# Shaping a minibinder for a phosphopantetheinyl transferase

The target is a 4'-phosphopantetheinyl transferase domain-containing protein. Its binding site combines a hydrophobic patch built around two tryptophans, a loop bearing a phenylalanine, and a rim rich in arginines.

Target sequence, possibly one domain of the protein: MYWADKSAADHYQEKDLSAEDARRVPGPGSRQARKDDWQVSRALLHHVRQSPGAEGVTSLSHSGGHAICARAPAGWAVGADLERMRARDEARLAEWICSQAEQEALLALEDTARRQHFYLLWTLKEAFIKAAGLAFPADMASVGLMPDACGGWRLRAPPGKWHARSWRLGKEWMASVVWSAPDAEVEGPPVGEPQWRAAADCALPRLAVAGDWPHSAS

Starting design, a helical minibinder of 70 residues: DEEEQIEYMRKLIKEEDDPRFVMQIFFQVMKGLSPEEQQVYINMLKEHYESYDDEDDKEQLQKIVDYFNQ

A model of the two together, with the target as the first chain:
């Protein structure tokens, strides 16, 4: 897991873009927020590709002039999502994006806790959609969390063995990652813990685990 | 109430600065609607995002349009 703040844009160069990204550079008429996010996220992506172990798969996400990038070995599935948290009509939005159980859990919370839990669910669902290869647009209620038999929560996931974790990053961001190792009938060693690094000249924000669940059943 | 939902969604599109967030919510709302009702929401997205000359916003909007035209 890699983090970049707004200062990462100082390392942005169009010459460093992949051929596909070079065609997608925001035009002069694009929104400023889109231009800002483009520079930060693509500077981060270039930094990640230059790092040792650059072979593999990545998932890039940006919000509010900040970005994250998840990197996993080749053959893995990975999805990541970053959102800047702010006040929402969480109850109303949850009616459209959450299962009934998720809605009830969200509505039992108040103020900051409700907002943080809304963004935990949102980022987790988006990370699942990316990791499982569900094309945009996708049904957000079909993935996320579900009640377990012990009064806790477990992953609501597509078929396969899925892992997930969520963090608060500083005061303002929620991030989730979802991943799966190649299924090849391997009862291999436990999947390693996600590790955070900052991009060049960035500092890691304070990290607080916001969600940690058992892997989904295969 | 259809009229209240339309006004809520019109407010959402004006107040949100993240087109991906907006378009995901629109998609989730639209999934349960008739083609005629879906077109109302597609028109709202087009009216707002086509004025922005932003290729990513237009591309995401087209994915929604394509989904409902399957």
């Amino acid at each position: 897991m890699y983090w970049a703040d707004k200062s990462a844009a100082d390392h942005y160069q169009e010459k460093d873009l992949s051929a596909e990204d070079a065609r997608r550079v925001p035009g002069p008429g694009s929104r400023q927020a889109r231009k800002d996010d483009w520079q930060v996220s693509r500077a981060l992506l270039h930094h990640v590709r230059q790092s040792p172990g650059a072979e593999g798969v990545t998932s890039l996400s940006h919000s509010g002039g900040h970005a994250i990038c998840a990197r996993a070995p080749a053959g893995w599935a990975v999805g990541a999502d970053l959102e800047r948290m702010r006040a929402r009509d969480e109850a109303r939005l949850a009616e459209w994006i959450c299962s009934q159980a998720e809605q009830e859990a969200l509505l039992a919370l108040e103020d900051t806790a409700r907002r943080q839990h809304f963004y935990l669910l949102w980022t987790l669902k988006e990370a699942f959609i990316k990791a499982a290869g569900l094309a945009f647009p996708a049904d957000m209620a079909s993935v996320g969390l579900m009640p377990d038999a012990c009064g806790g929560w477990r992953l609501r996931a597509p078929p396969g063995k899925w892992h997930a974790r969520s963090w608060r990053l500083g005061k303002e961001w929620m991030a989730s990652v979802v991943w799966s190792a190649p299924d090849a009938e391997v009862e291999g060693p436990p999947v390693g813990e996600p590790q955070w690094r900052a991009a060049a000249d960035c500092a890691l924000p304070r990290l607080a685990v916001a969600g940690d669940w058992p892997h989904s059943a295969s | 109430d259809e009229e209240e939902q339309i006004e809520y969604m019109r407010k959402l599109i004006k107040e949100e600065d993240d087109p991906r967030f907006v378009m995901q919510i629109f998609f989730q709302v639209m999934k349960g609607l008739s083609p005629e009702e879906q077109q109302v929401y597609i028109n709202m997205l087009k009216e707002h995002y086509e004025s922005y000359d932003d290729e990513d916003d237009k591309e995401q909007l087209q994915k929604i349009v394509d989904y409902f035209n399957q």

All structures and changes in binding described here are predictions, with no measurement behind them. Each trial mutates the best binder so far, the incumbent, and is compared with it.

## A loop at the edge

Trial 1 makes Asp53→Lys, and predicted affinity stays about level. This loop aspartate only grazes the target's Gly29 and Ser30, while lysine rests against Gly29. Charge seems to matter little here, and the starting design remains the incumbent.

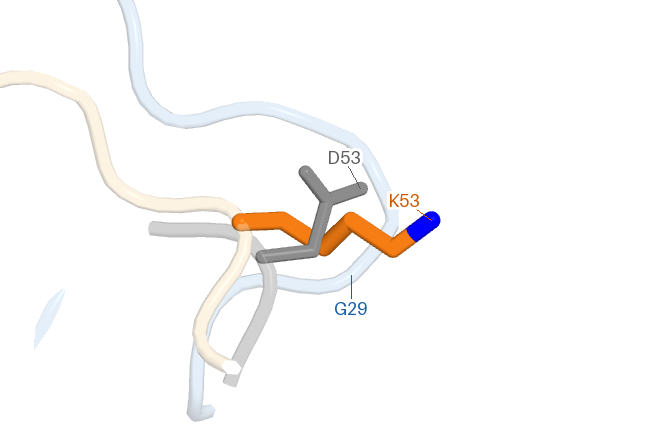
Asp53→Lys beside target Gly29, with the old side chain in gray, the new one in orange and the target in blue. Throughout, dashed lines are the polar contacts of just the one model drawn; a bond that most other predictions lack is treated as absent in the text.

## Helix 2 and its surroundings

With Ile25→Trp + Phe27→Met + Gln28→Lys in trial 2, predicted affinity decreases sharply. In the incumbent, Ile25 sits against target Leu93, Trp96 and Trp122, and Phe27 against Pro137 and Ala138. Binder Gln28 contacts target Trp96, Ile97 and Met140 and hydrogen-bonds to the Ala138 backbone. The variant cannot be placed reliably, so its contacts are unknown. Added bulk and charge plausibly overload a closely fitted surface.

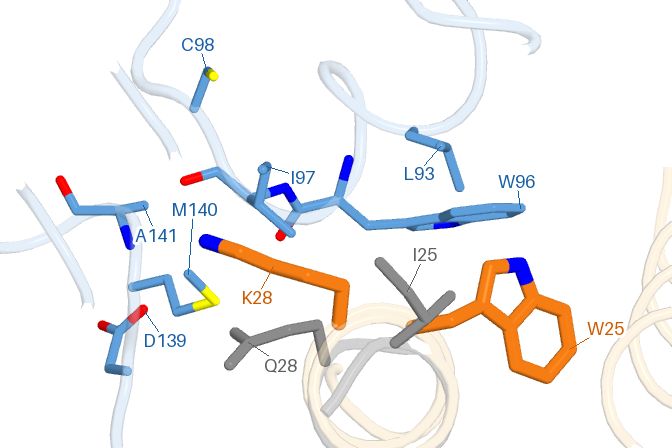
Gln28→Lys and Ile25→Trp, overlaid on the incumbent's pose, near target Leu93, Trp96, Ile97 and Met140.

Trial 3, Pro19→Asp + Arg20→Asp + Gln24→Leu, decreases predicted affinity. Asp19 forms a salt bridge with target Arg31, where proline simply made contact, but Asp20 gives up the bridge to target Glu126. Leu24 keeps target Trp122 and Met140 while losing Phe136, and binder Gln28 loses its backbone hydrogen bond. These central losses may outweigh the new bridge.

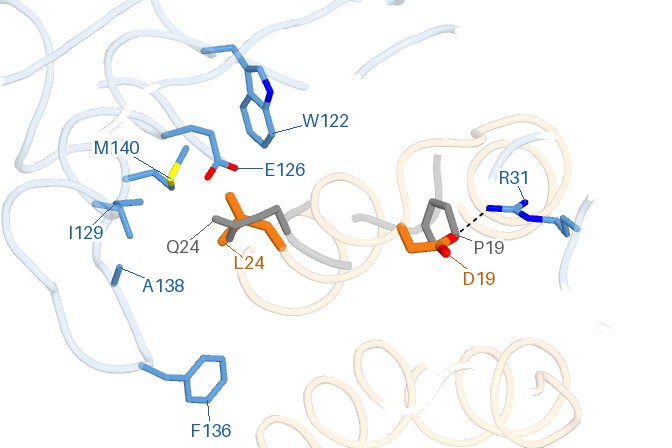
Gln24→Leu and Pro19→Asp with target Arg31, Trp122, Phe136 and Met140.

Trial 4 combines Glu4→Asp + Asp17→Asn + Gln24→His, and predicted affinity decreases. In helix 1, Asp4 preserves the salt bridge to target Arg92. Loop residue 17 exchanges its bridge to target Arg86 for a backbone hydrogen bond with Arg31. His24 adds contact with target Pro137 and a hydrogen bond to Glu126, but binder Gln28 slips off Ile97. The lost charge or the bulkier ring could be responsible.

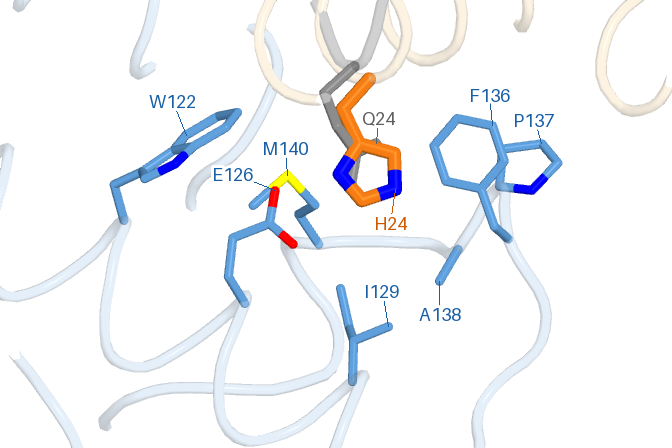
Gln24→His among target Trp122, Glu126, Phe136, Pro137 and Met140.

In trial 5, Glu4→Leu + Val29→Leu + Tyr52→Phe leaves predicted affinity essentially unchanged. Leu29 and Phe52 meet target Trp96 and Arg31 respectively, as their predecessors do. Leu4 cannot form the salt bridge to target Arg92, while binder Gln5 loses Trp96 and Asp17 loses Arg86. Those outer contacts look dispensable, though gains and losses could be cancelling.

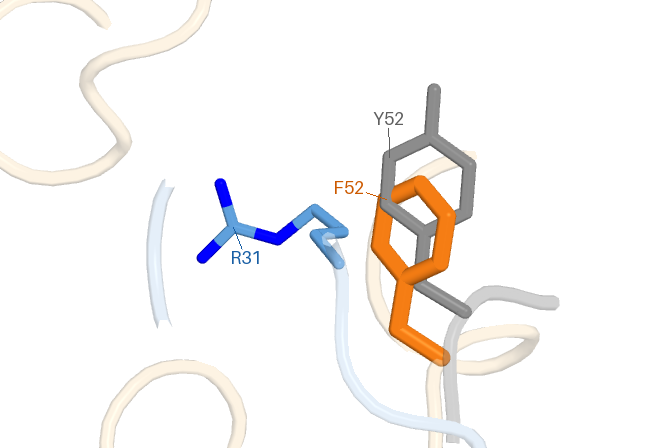
Tyr52→Phe next to target Arg31.

## Around the target's tryptophans

Trial 6 brings Tyr8→Gln + Gln28→Tyr + Asp57→Asn and a large decrease in predicted affinity. In helix 1, Tyr8 lies against target Arg92 and Trp96, whereas glutamine only skims Asp89 and Arg92. Tyr28 retains just target Ile97, and Asn57 in helix 4 loses the salt bridge to target Arg31. Two side chains leave Trp96 at once, which may explain much of the drop.

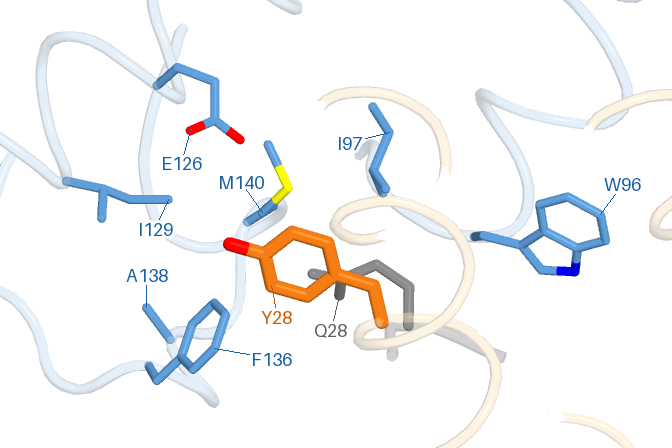
Gln28→Tyr near target Trp96, Ile97, Ala138 and Met140.

For Gln5→Val + Glu16→Tyr + Gln28→Lys, trial 7, predicted affinity decreases. Val5 loosens the contact with target Trp96. Tyr16 replaces salt bridges to target Arg86 and Arg88 with a hydrogen bond to Arg88 and packing against it and Trp122. Lys28 holds only target Trp96 and loses the backbone hydrogen bond, suggesting that a long, charged side chain fits this spot poorly.

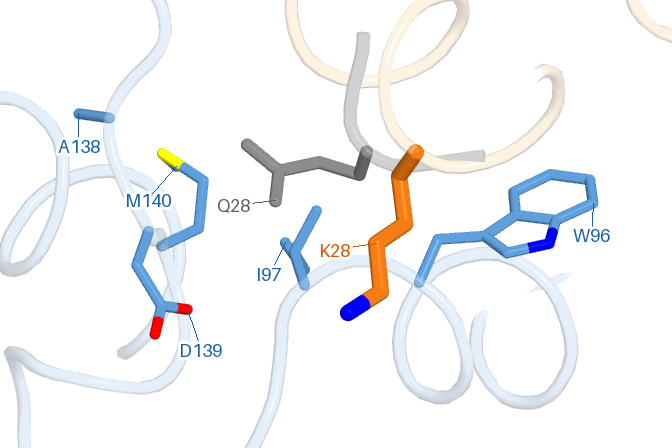
Gln28→Lys near target Trp96, Ala138, Asp139 and Met140.

Trial 8 makes Tyr8→Arg + Asp17→Glu + Arg20→Val, which decreases predicted affinity. Arg8 replaces aromatic packing with a positive charge beside target Arg92, a likely repulsion. Glu17 loses the bridge to target Arg86, although its backbone bonds to Arg31. Val20 cannot pair with target Glu126 and scarcely reaches Phe136. Any of these could contribute.

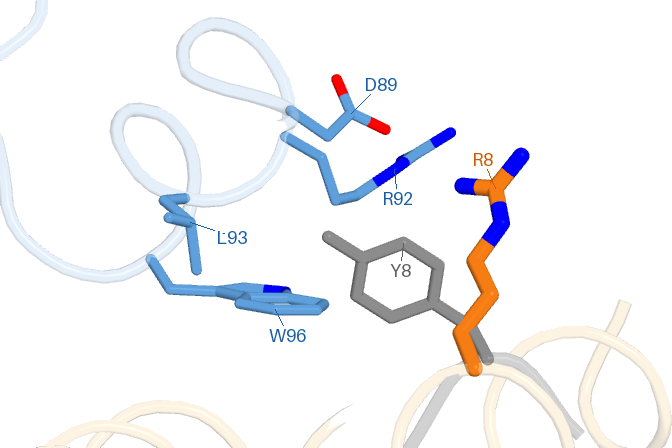
Tyr8→Arg beside target Asp89, Arg92, Leu93 and Trp96.

Trial 9 applies Gln28→Asn to the starting design, and predicted affinity increases. Shorter by one methylene, asparagine keeps the contacts with target Trp96, Ile97 and Met140 and hydrogen-bonds to the backbone of Met140 as well as Ala138. Binder Gln24 now also bonds to the Ala138 backbone, and Arg20 reaches target Phe136. The shorter amide probably seats helix 2 more snugly against this target loop, even though binder Asp17 loses Arg86 and Tyr67 loses Pro137. This variant becomes the incumbent.

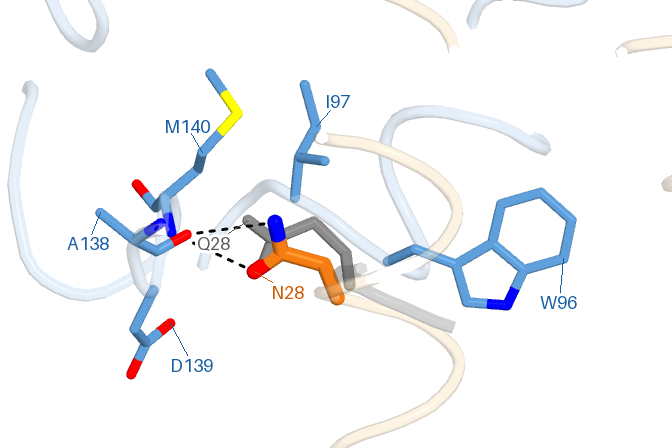
Gln28→Asn with target Trp96, Ile97, Ala138 and Met140.

Phe21→Glu, alone in trial 10, decreases predicted affinity steeply. The helix 2 phenylalanine lies against target Arg88 and Trp122. Glutamate still touches Trp122 and forms a salt bridge with Arg88, but it also approaches the negatively charged target Glu83. The bridge evidently cannot repay the lost ring and the likely repulsion.

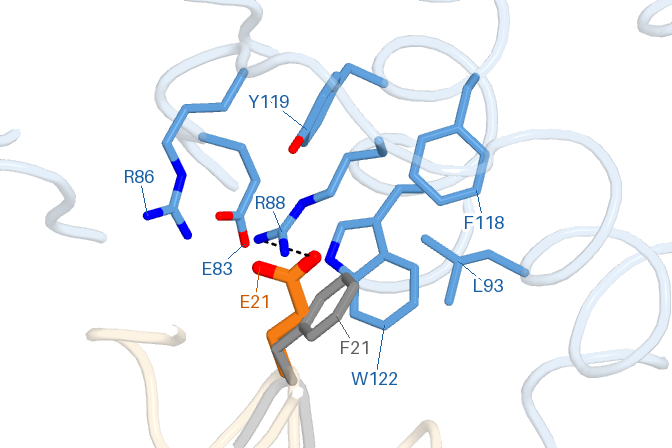
Phe21→Glu among target Glu83, Arg88, Phe118 and Trp122.

## Around the target's Phe136

In trial 11, Arg20→Lys + Gln60→Tyr + Lys63→Met produces a decrease in predicted affinity. Lys20 keeps arginine's contacts with target Glu126 and Phe136, and both helix 4 positions touch Phe136 before and after. The contacts do not explain this result.

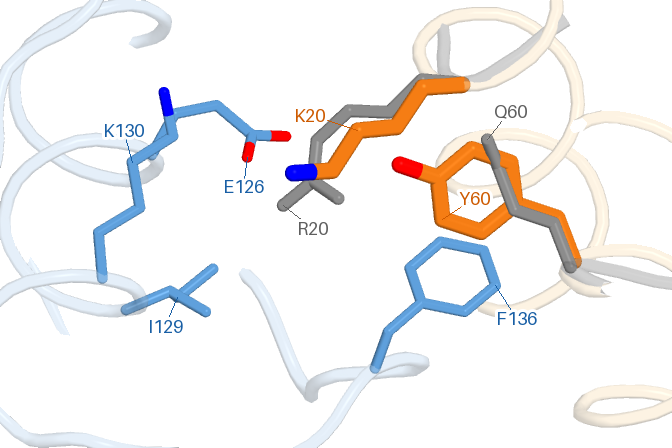
Arg20→Lys and Gln60→Tyr near target Glu126, Lys130 and Phe136.

Trial 12 makes Tyr8→Phe + Gln24→Lys + Lys63→Ala, and predicted affinity holds roughly steady. Phe8 adds target Asp89 and Leu93 to its neighbors, and Ala63 still reaches Phe136. Lys24 forms a salt bridge with target Glu126 but gives up Met140 and the Ala138 backbone, while binder Arg20 loses Glu126 and Phe136. One positive side chain appears to displace another, and the incumbent stays.

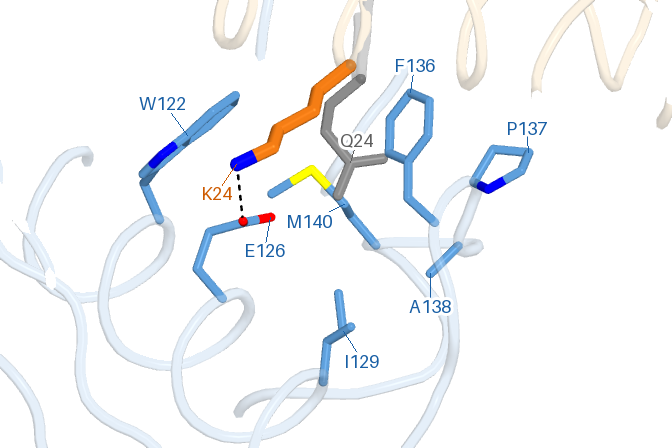
Gln24→Lys among target Trp122, Glu126, Phe136 and Ala138.

## The charged rim

Trial 13 isolates Tyr52→Phe, with no appreciable change in predicted affinity. This loop tyrosine brushes target Arg31, and phenylalanine settles against it more fully. The hydroxyl seems unimportant, and the mutation is not kept.

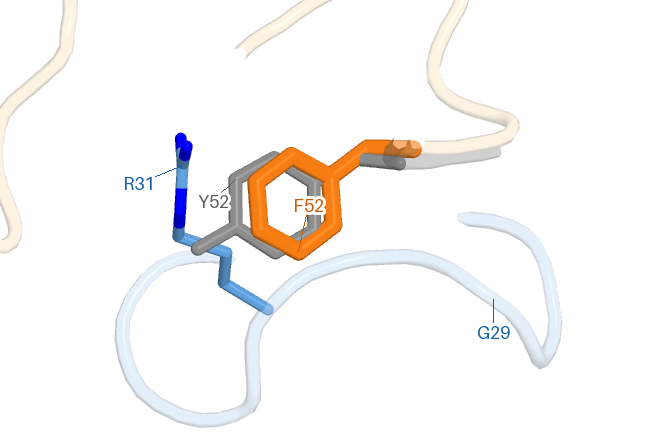
Tyr52→Phe beside target Gly29 and Arg31.

With Glu16→Asp + Lys31→Leu + Lys63→Ala in trial 14, predicted affinity increases. Asp16 keeps the bridges to target Arg86 and Arg88, and binder Asp17 regains its bridge to Arg86. In helix 2, Leu31 stays against target Asp139 without lysine's salt bridge, and Ala63 remains on target Phe136. The shorter acid may help the binder's loop fit the arginines, but no mutation can be credited separately. All three join the incumbent.

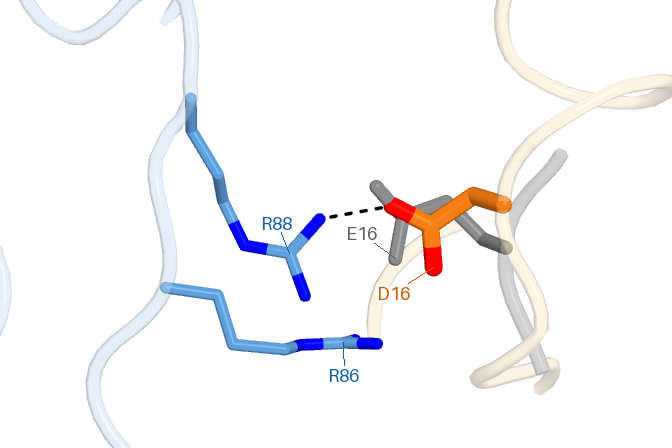
Glu16→Asp facing target Arg86 and Arg88.

Tyr8→Phe on its own, trial 15, leaves predicted affinity about where it was. The ring keeps target Asp89, Arg92 and Trp96 and adds Leu93, while binder Glu4 loses its bridge to Arg92. Either aromatic residue appears to serve, and the incumbent retains tyrosine.

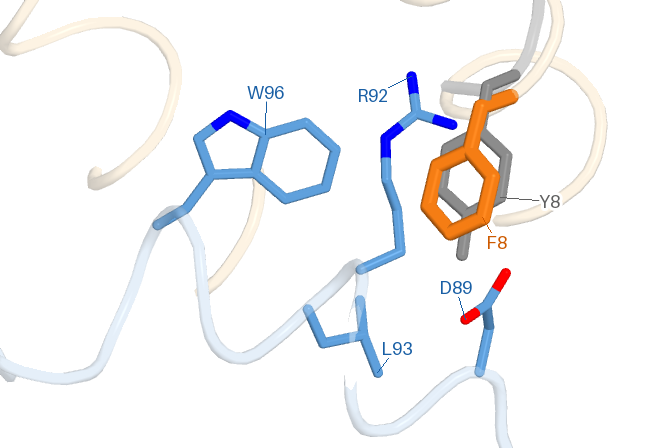
Tyr8→Phe with target Asp89, Arg92, Leu93 and Trp96.

## The whole interface

The best design carries Glu16→Asp + Gln28→Asn + Lys31→Leu + Lys63→Ala. Its predicted affinity is far higher than that of the starting design, and its interface is modelled with confidence.

Final sequence: DEEEQIEYMRKLIKEDDDPRFVMQIFFNVMLGLSPEEQQVYINMLKEHYESYDDEDDKEQLQAIVDYFNQ

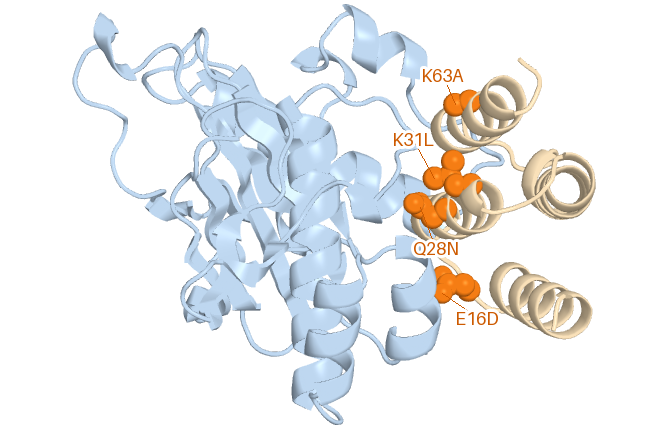
The final complex, with the target in pale blue, the binder in pale orange and the mutated side chains as orange spheres.

The predictions favor a binder anchored by helix 2. Position 21 suits an aromatic ring against target Trp122, and position 28 a short amide that bonds to the backbone of target Ala138 and Met140. These two preferences rest on single mutations. Combined mutations suggest keeping binder Arg20 and Gln24 near target Glu126, and Ile25 and Phe27 on the hydrophobic surface.

Around that core, the predictions favor an aromatic residue at binder position 8 against target Trp96, and aspartates at 16 and 17 facing the rim arginines. Binder positions 52 and 53 tolerate the changes tried, and 31 and 63 do not need lysine. Avoid an acid at 21 and, more tentatively, long or bulky side chains at 28, a positive charge at 8, and replacing the arginine at 20.